The target is the AIR9-like A9 domain-containing protein from Malpighiales, possibly just one domain of it: MCHAKSVVEDDPLPAIVGLQIIGTAKPGKEVCATGYCTNGTTSCKFAWLRGSDVSSMDYVEGADKASYEITEDDINMYLAVEVKPIDSRARQGQAERIFANDRRKINHQV

The starting binder is a nanobody, numbered sequentially along its chain: QVQLVESGGGLVQAGGSLRLSCAASGSFLSLFLMGWYRQAPGKQRELVAAISIDGSAIYADSVKGRFTLSRDNAKNTVYLQMNSLKPEDTAVYYCNVGQTPKYWGQGTQVTVSS

Every structure and binding effect described here comes from computation rather than measurement.

What happens when the binder takes Ile53→Glu and Gly98→Glu, with the starting design as the reference? Ile53, in CDR2, rests against the target's Phe46, while Gly98, in CDR3, grazes its Thr34 and Tyr36.

Predicted affinity falls sharply, and the binder cannot be placed reliably on the target. Charged glutamate is probably a poor partner for an aromatic ring, though either change could be responsible. The reference stays.

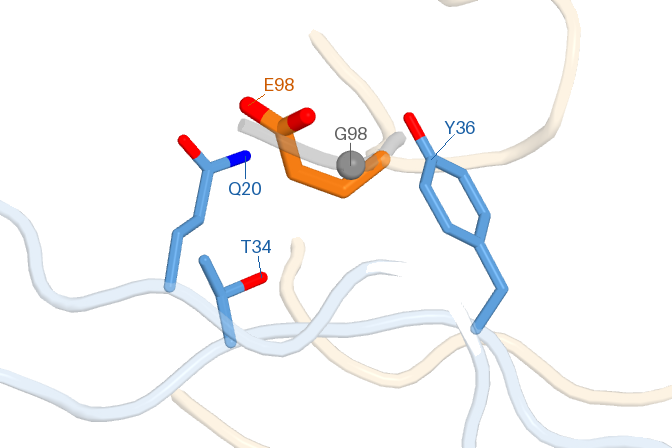
Gly98→Glu near the target's Gln20, Thr34 and Tyr36, with the old side chain gray, the new one orange and target residues blue. Here and below, any dashes link polar atoms that lie close in one sampled model; the text follows the consensus of the predictions, so the two can differ.

How does the binder fare with Ile53→Leu and Ile58→Thr? Ile53 meets the target's Phe46, and Ile58, also in CDR2, lies against its Ile22, Glu30, Val31 and Cys32.

The pair is predicted to be strongly deleterious and is dropped. With the binding mode uncertain, new contacts cannot be assigned. Threonine is smaller and more polar than isoleucine, and leucine branches differently, so either might loosen the nonpolar fit.

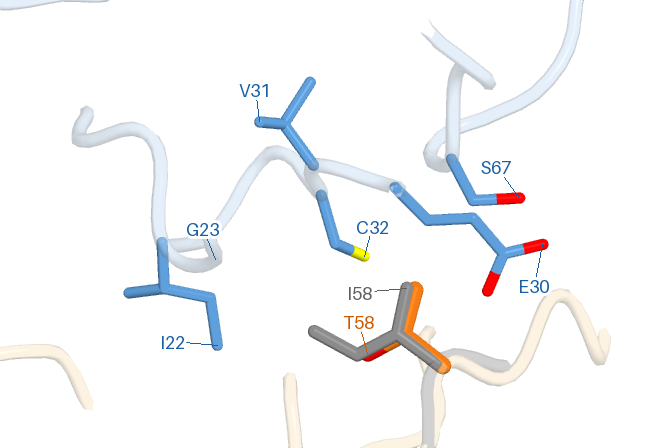
Ile58→Thr, overlaid on the reference pose, with the target's Ile22, Glu30, Val31 and Cys32.

What follows from Phe32→Ser with Lys102→Met? The binder's Phe32, in CDR1, nestles among the target's Ile16, Ala33, Thr34, Gly35, Cys37, Phe46 and Val83. Lys102, in CDR3, has no lasting contact with the target.

This design ranks far lower in predicted binding, and no dependable complex emerges. The likelier cause is Ser32, which would leave a largely hydrophobic pocket unfilled, although it is not tested alone.

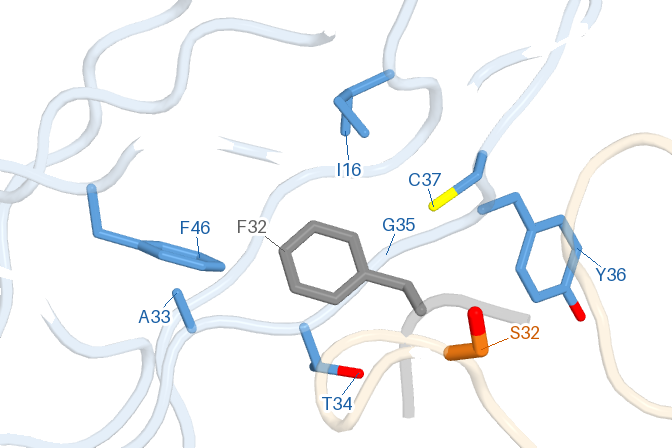
Phe32→Ser among the target's Ile16, Ala33, Thr34, Cys37 and Phe46.

What is the effect of Ile58→Val and Tyr59→Phe in CDR2? Ile58 covers the target's Ile22 and the strand from Glu30 to Cys32, while Tyr59 only brushes Glu30.

Together they are computed to be highly unfavorable, leaving the binder's position unresolved. Only a methylene and a hydroxyl are removed, and the contacts do not explain so large a drop. Valine, like threonine, may be too short at position 58.

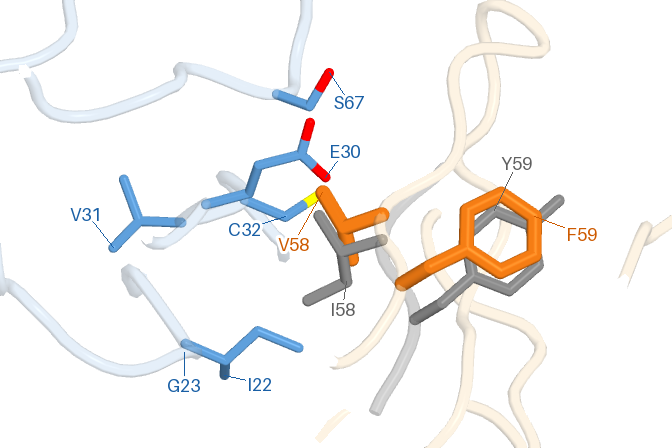
Ile58→Val and Tyr59→Phe beside the target's Ile22, Glu30, Val31 and Cys32.

Where do Phe32→Tyr and Tyr59→Lys leave the design? The binder's Phe32 occupies the pocket lined by the target's Ile16, Phe46 and Val83, and Tyr59 sits at the edge of Glu30.

Predicted affinity falls steeply, with no trustworthy arrangement of the two proteins. Tyrosine keeps the ring at position 32, but its hydroxyl may lack room or a polar partner. Losing Tyr59 could also contribute.

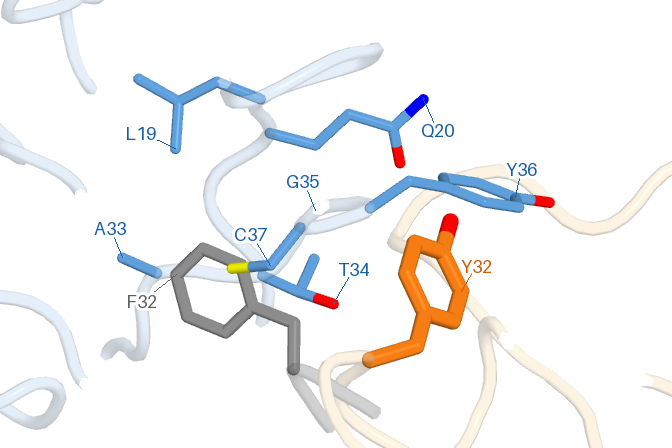
Phe32→Tyr with the target's Leu19, Gln20, Ala33, Thr34 and Cys37.

What comes of the neighboring changes Phe32→His and Leu33→Thr in CDR1? Phe32 fills its pocket, and Leu33 leans on the target's Ile22 and Thr34.

The combination is predicted to be severely damaging, and how it would dock is unclear. Both changes put smaller, more polar groups where hydrophobic ones meet the target, which plausibly weakens the packing.

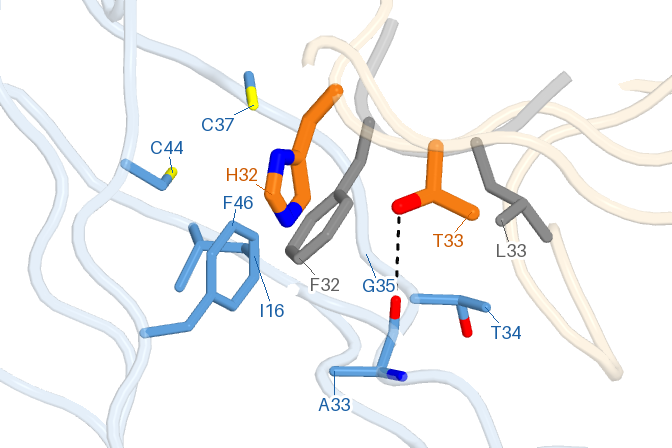
Phe32→His and Leu33→Thr near the target's Ile16, Ala33, Thr34 and Phe46.

How does the binder respond to Phe28→Ile and Gln99→Gly? Phe28, in CDR1, skims the target's Cys37 and Thr38. Gln99, in CDR3, lies against its Gln20, Ile22 and Thr34.

The pair is predicted to be neutral, so the reference is kept. Ile28 makes no persistent contact, Gly99 only grazes the glutamine's former partners, and the binder's Ile58 loses its packing against Ile22. However, the backbone of Gly98 gains a hydrogen bond to the target's Thr34, which may offset these losses.

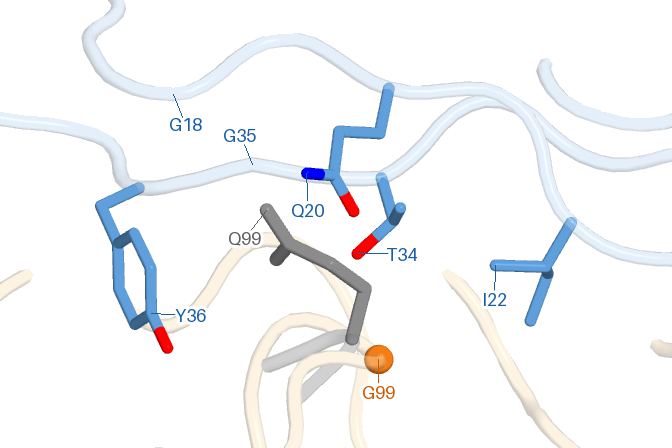
Gln99→Gly opposite the target's Gln20, Ile22 and Thr34.

What do Ser52→Val and Gly98→Lys do? The binder's Ser52, in CDR2, lightly touches the target's Cys32, Ala33, Phe46 and Ala66, and Gly98 is just within reach of Thr34 and Tyr36.

Predicted affinity falls, and the modelled placement becomes unreliable. Branched valine may crowd the space around position 52, while lysine, like glutamate earlier, may be too long or too charged for position 98. Neither change is kept.

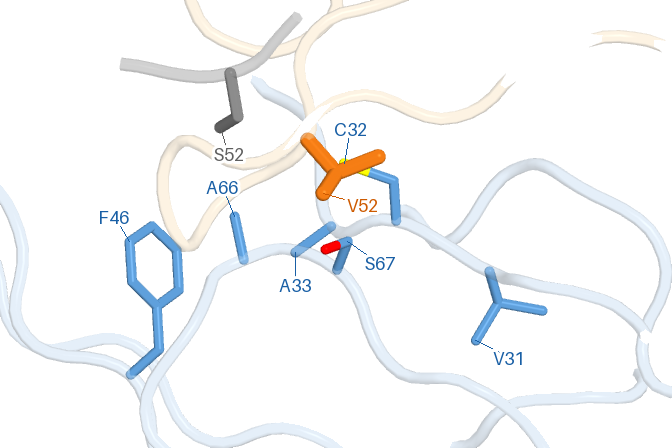
Ser52→Val, overlaid on the reference pose, near the target's Cys32, Ala33, Phe46 and Ala66.

What results from Phe32→Trp with Ala57→Pro? Phe32 sits between the target's Ala33, Cys37, Phe46 and their neighbors, while Ala57, in CDR2, has only glancing contact with Glu30 and Ser67.

The design ranks lower than the reference in predicted binding and has no well-defined docking position. Tryptophan could be too large for the pocket, or proline could distort the backbone next to the binder's Ile58.

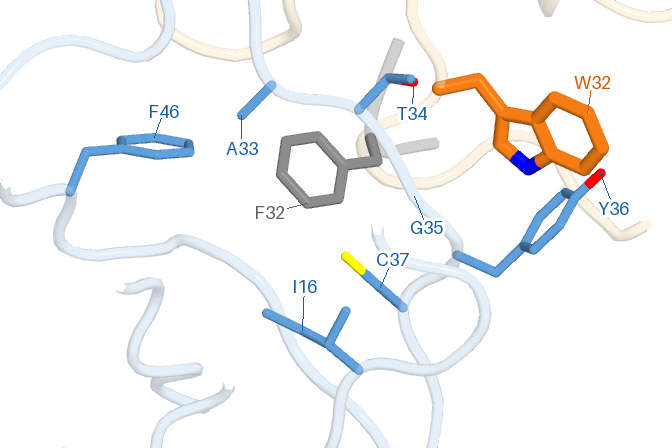
Phe32→Trp among the target's Ile16, Ala33, Cys37 and Phe46.

How do Phe28→Pro and Ser56→Asp affect the binder? Phe28 lies at the margin of the target's Cys37 and Thr38, and Ser56, in CDR2, hydrogen-bonds to the backbone of its Ser67.

They are computed to be unfavorable, and the complex is too uncertain to show new contacts. Aspartate cannot donate a hydrogen bond as serine's hydroxyl can, which may matter here. Proline might also reshape CDR1.

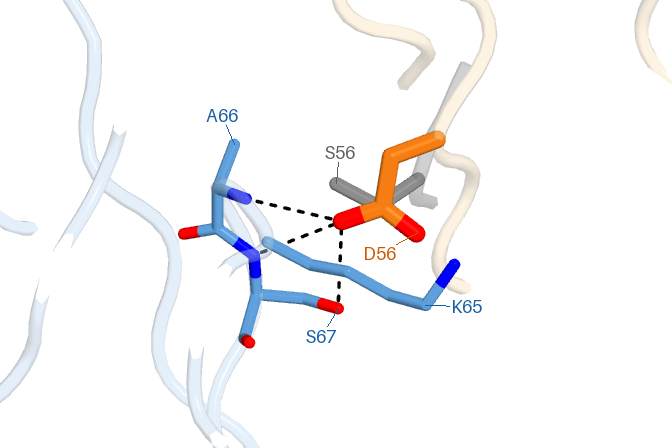
Ser56→Asp beside the target's Lys65, Ala66 and Ser67.

What about Ser56→Met together with Gln99→Asn? The binder's Ser56 bonds to the target's Ser67 backbone, and Gln99 rests on Gln20, Ile22 and Thr34.

A large fall in affinity is predicted, without a credible bound structure. Since the design with glycine at position 99 is tolerated, suspicion leans toward Met56, which is bulkier than serine and lacks its hydroxyl. Asn99 is not cleared, however.

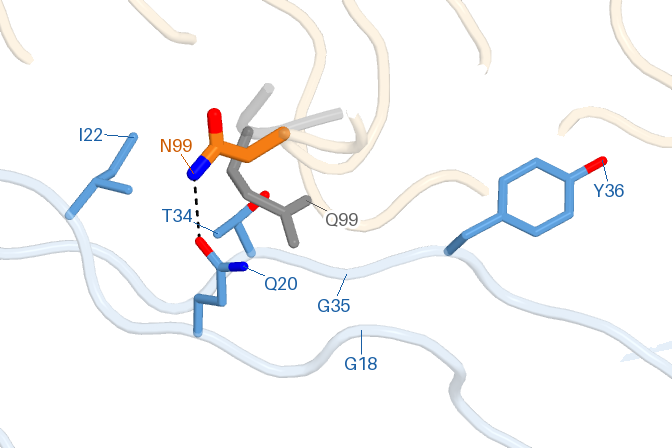
Gln99→Asn near the target's Gln20, Ile22 and Thr34.

What happens with Phe32→Asp and Asp54→Thr? Phe32 is the binder's pocket residue. Asp54, in CDR2, lies against the target's Phe46 and hydrogen-bonds to the backbone of Ala66.

These changes are predicted to be very damaging, and the binder finds no convincing position. Burying a carboxylate among nonpolar residues is generally costly, and threonine may fail to reproduce the bond made by Asp54.

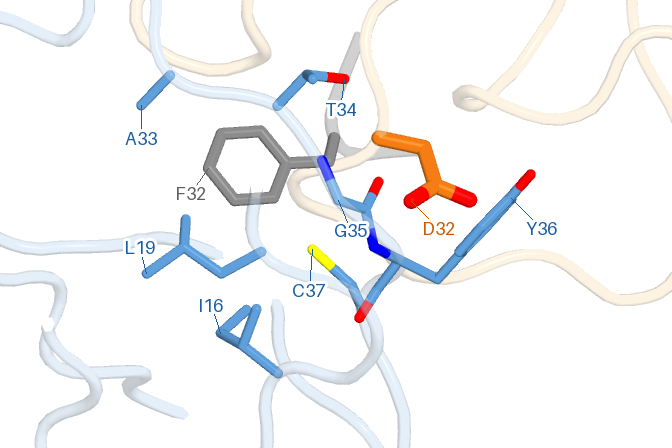
Phe32→Asp, overlaid on the reference pose, with the target's Ile16, Leu19, Ala33 and Cys37.

How does Phe32→His fare alongside Leu33→Ile? The binder's Phe32 reaches toward the target's Ile16 and Val83, and Leu33 contacts Ile22 and Thr34.

Predicted affinity falls far below that of the reference, and the docking is again doubtful. Keeping position 33 hydrophobic does not rescue the histidine design. That points toward His32 as the problem, though isoleucine's different branching could carry its own cost.

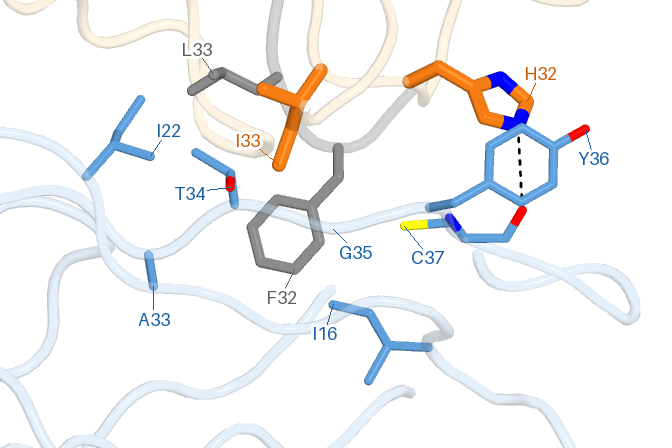
Phe32→His and Leu33→Ile near the target's Ile16, Ile22, Thr34 and Cys37.

What is the result of Gly98→Asn and Gln99→Gly in CDR3? Gly98 brushes the target's Thr34 and Tyr36, while Gln99 lies across Gln20, Ile22 and Thr34.

The pair is predicted to be beneficial, and this design becomes the reference. Asn98 packs against the target's Gly35 and Tyr36, and its backbone hydrogen-bonds to Thr34. Gly99 only skims Thr34, and the binder's Ser56 gains contact with the target's Lys65.

The same backbone bond appears in the earlier Gly99 design, so glycine may let the loop settle against the target. That design shows no predicted gain, suggesting that the compact, uncharged Asn98 adds something useful, though it is never tested alone.

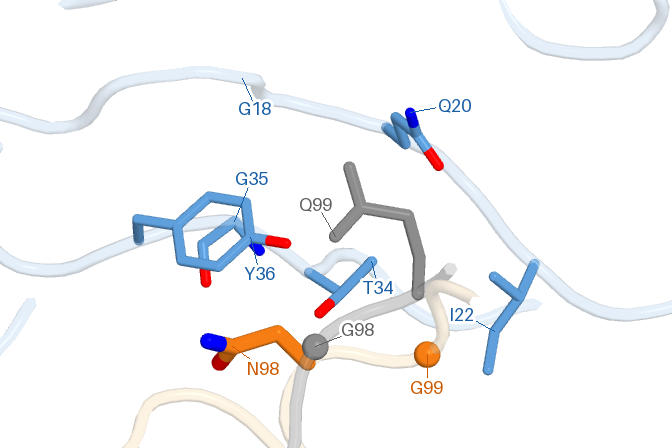
Gly98→Asn and Gln99→Gly facing the target's Thr34, Gly35 and Tyr36.

With Asn98 and Gly99 in place, what do Ser30→Thr and Thr100→Ser do? Ser30, in CDR1, hydrogen-bonds to the backbone of the target's Thr41, and Thr100, in CDR3, hydrogen-bonds to its Tyr36.

Predicted affinity rises, and both changes join the reference. Ser100 keeps the bond to Tyr36, whereas Thr30 loses the bond to Thr41 and only grazes Cys37, Thr41 and Thr42. The binder's Ile53 gains packing against the target's Ser43. A small shift in fit may be involved, but the contacts do not clearly explain the gain.

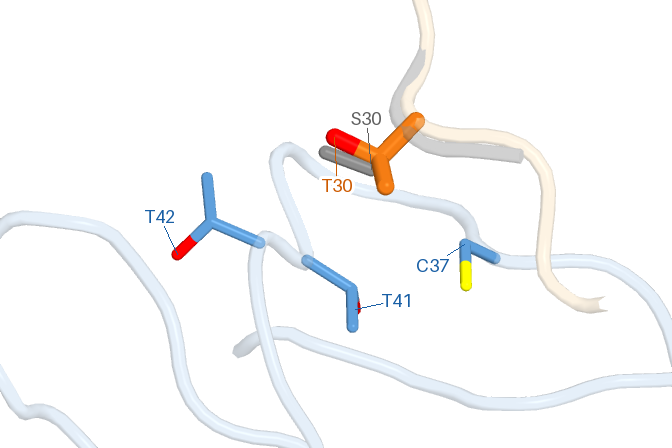
Ser30→Thr beside the target's Cys37, Thr41 and Thr42.

How does this reference respond to Phe28→Ile and Leu29→Ser? Neither CDR1 residue is in steady contact with the target.

Predicted affinity is essentially unchanged, and the reference stands. Ile28 remains clear of the target, while Ser29 forms a hydrogen bond to the backbone of its Cys37. A bond at the rim may do little more than replace one to water.

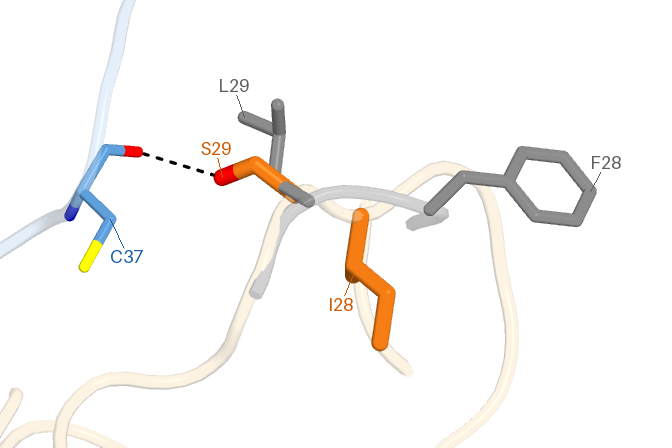
Phe28→Ile and Leu29→Ser near the target's Cys37.

The best design overall carries Ser30→Thr, Gly98→Asn, Gln99→Gly and Thr100→Ser. It ranks far higher than the start in predicted binding, and its interface is modelled with confidence.

Its sequence is: QVQLVESGGGLVQAGGSLRLSCAASGSFLTLFLMGWYRQAPGKQRELVAAISIDGSAIYADSVKGRFTLSRDNAKNTVYLQMNSLKPEDTAVYYCNVNGSPKYWGQGTQVTVSS

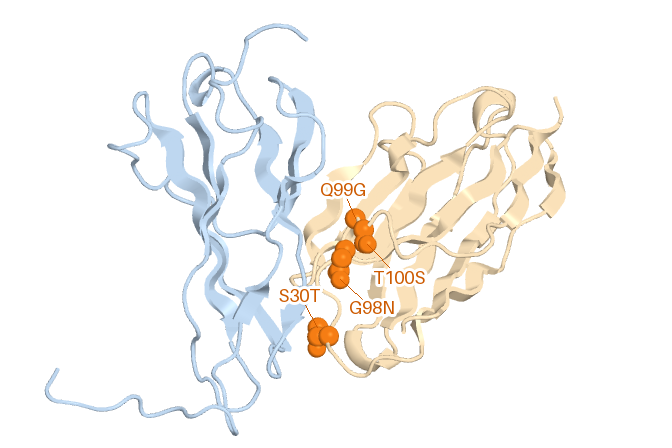
The final complex, with the target pale blue, the binder pale orange and side chains that differ from the start shown as orange spheres.

What, then, does this target want from a binder? The predictions favor a hydrophobic core, with Phe32 in the pocket formed by the target's Ile16, Ala33, Cys37, Phe46 and Val83. Around it, the binder's Leu33 and Ile58 cover the target's Ile22 and Cys32, and Ile53 meets Ser43, Cys44 and Phe46.

They also favor short polar side chains nearby. The binder's Asp54 and Ser56 bond to the target's Ala66 and Ser67, while Asn98 and Ser100, flanking a flexible Gly99, engage the stretch from Thr34 to Tyr36. Framework residues Asp61 and Lys64 form salt bridges with the target's Lys29 and Glu30, respectively, though neither is varied.

Because the changes come in pairs, individual blame remains an inference. Still, the predictions argue against replacing Phe32, even with another aromatic, shortening Ile58, altering Leu33, Ile53, Asp54 or Ser56, or placing a long, charged side chain at position 98. Positions 28 and 29 appear more forgiving, although the design with Pro28 fares worse.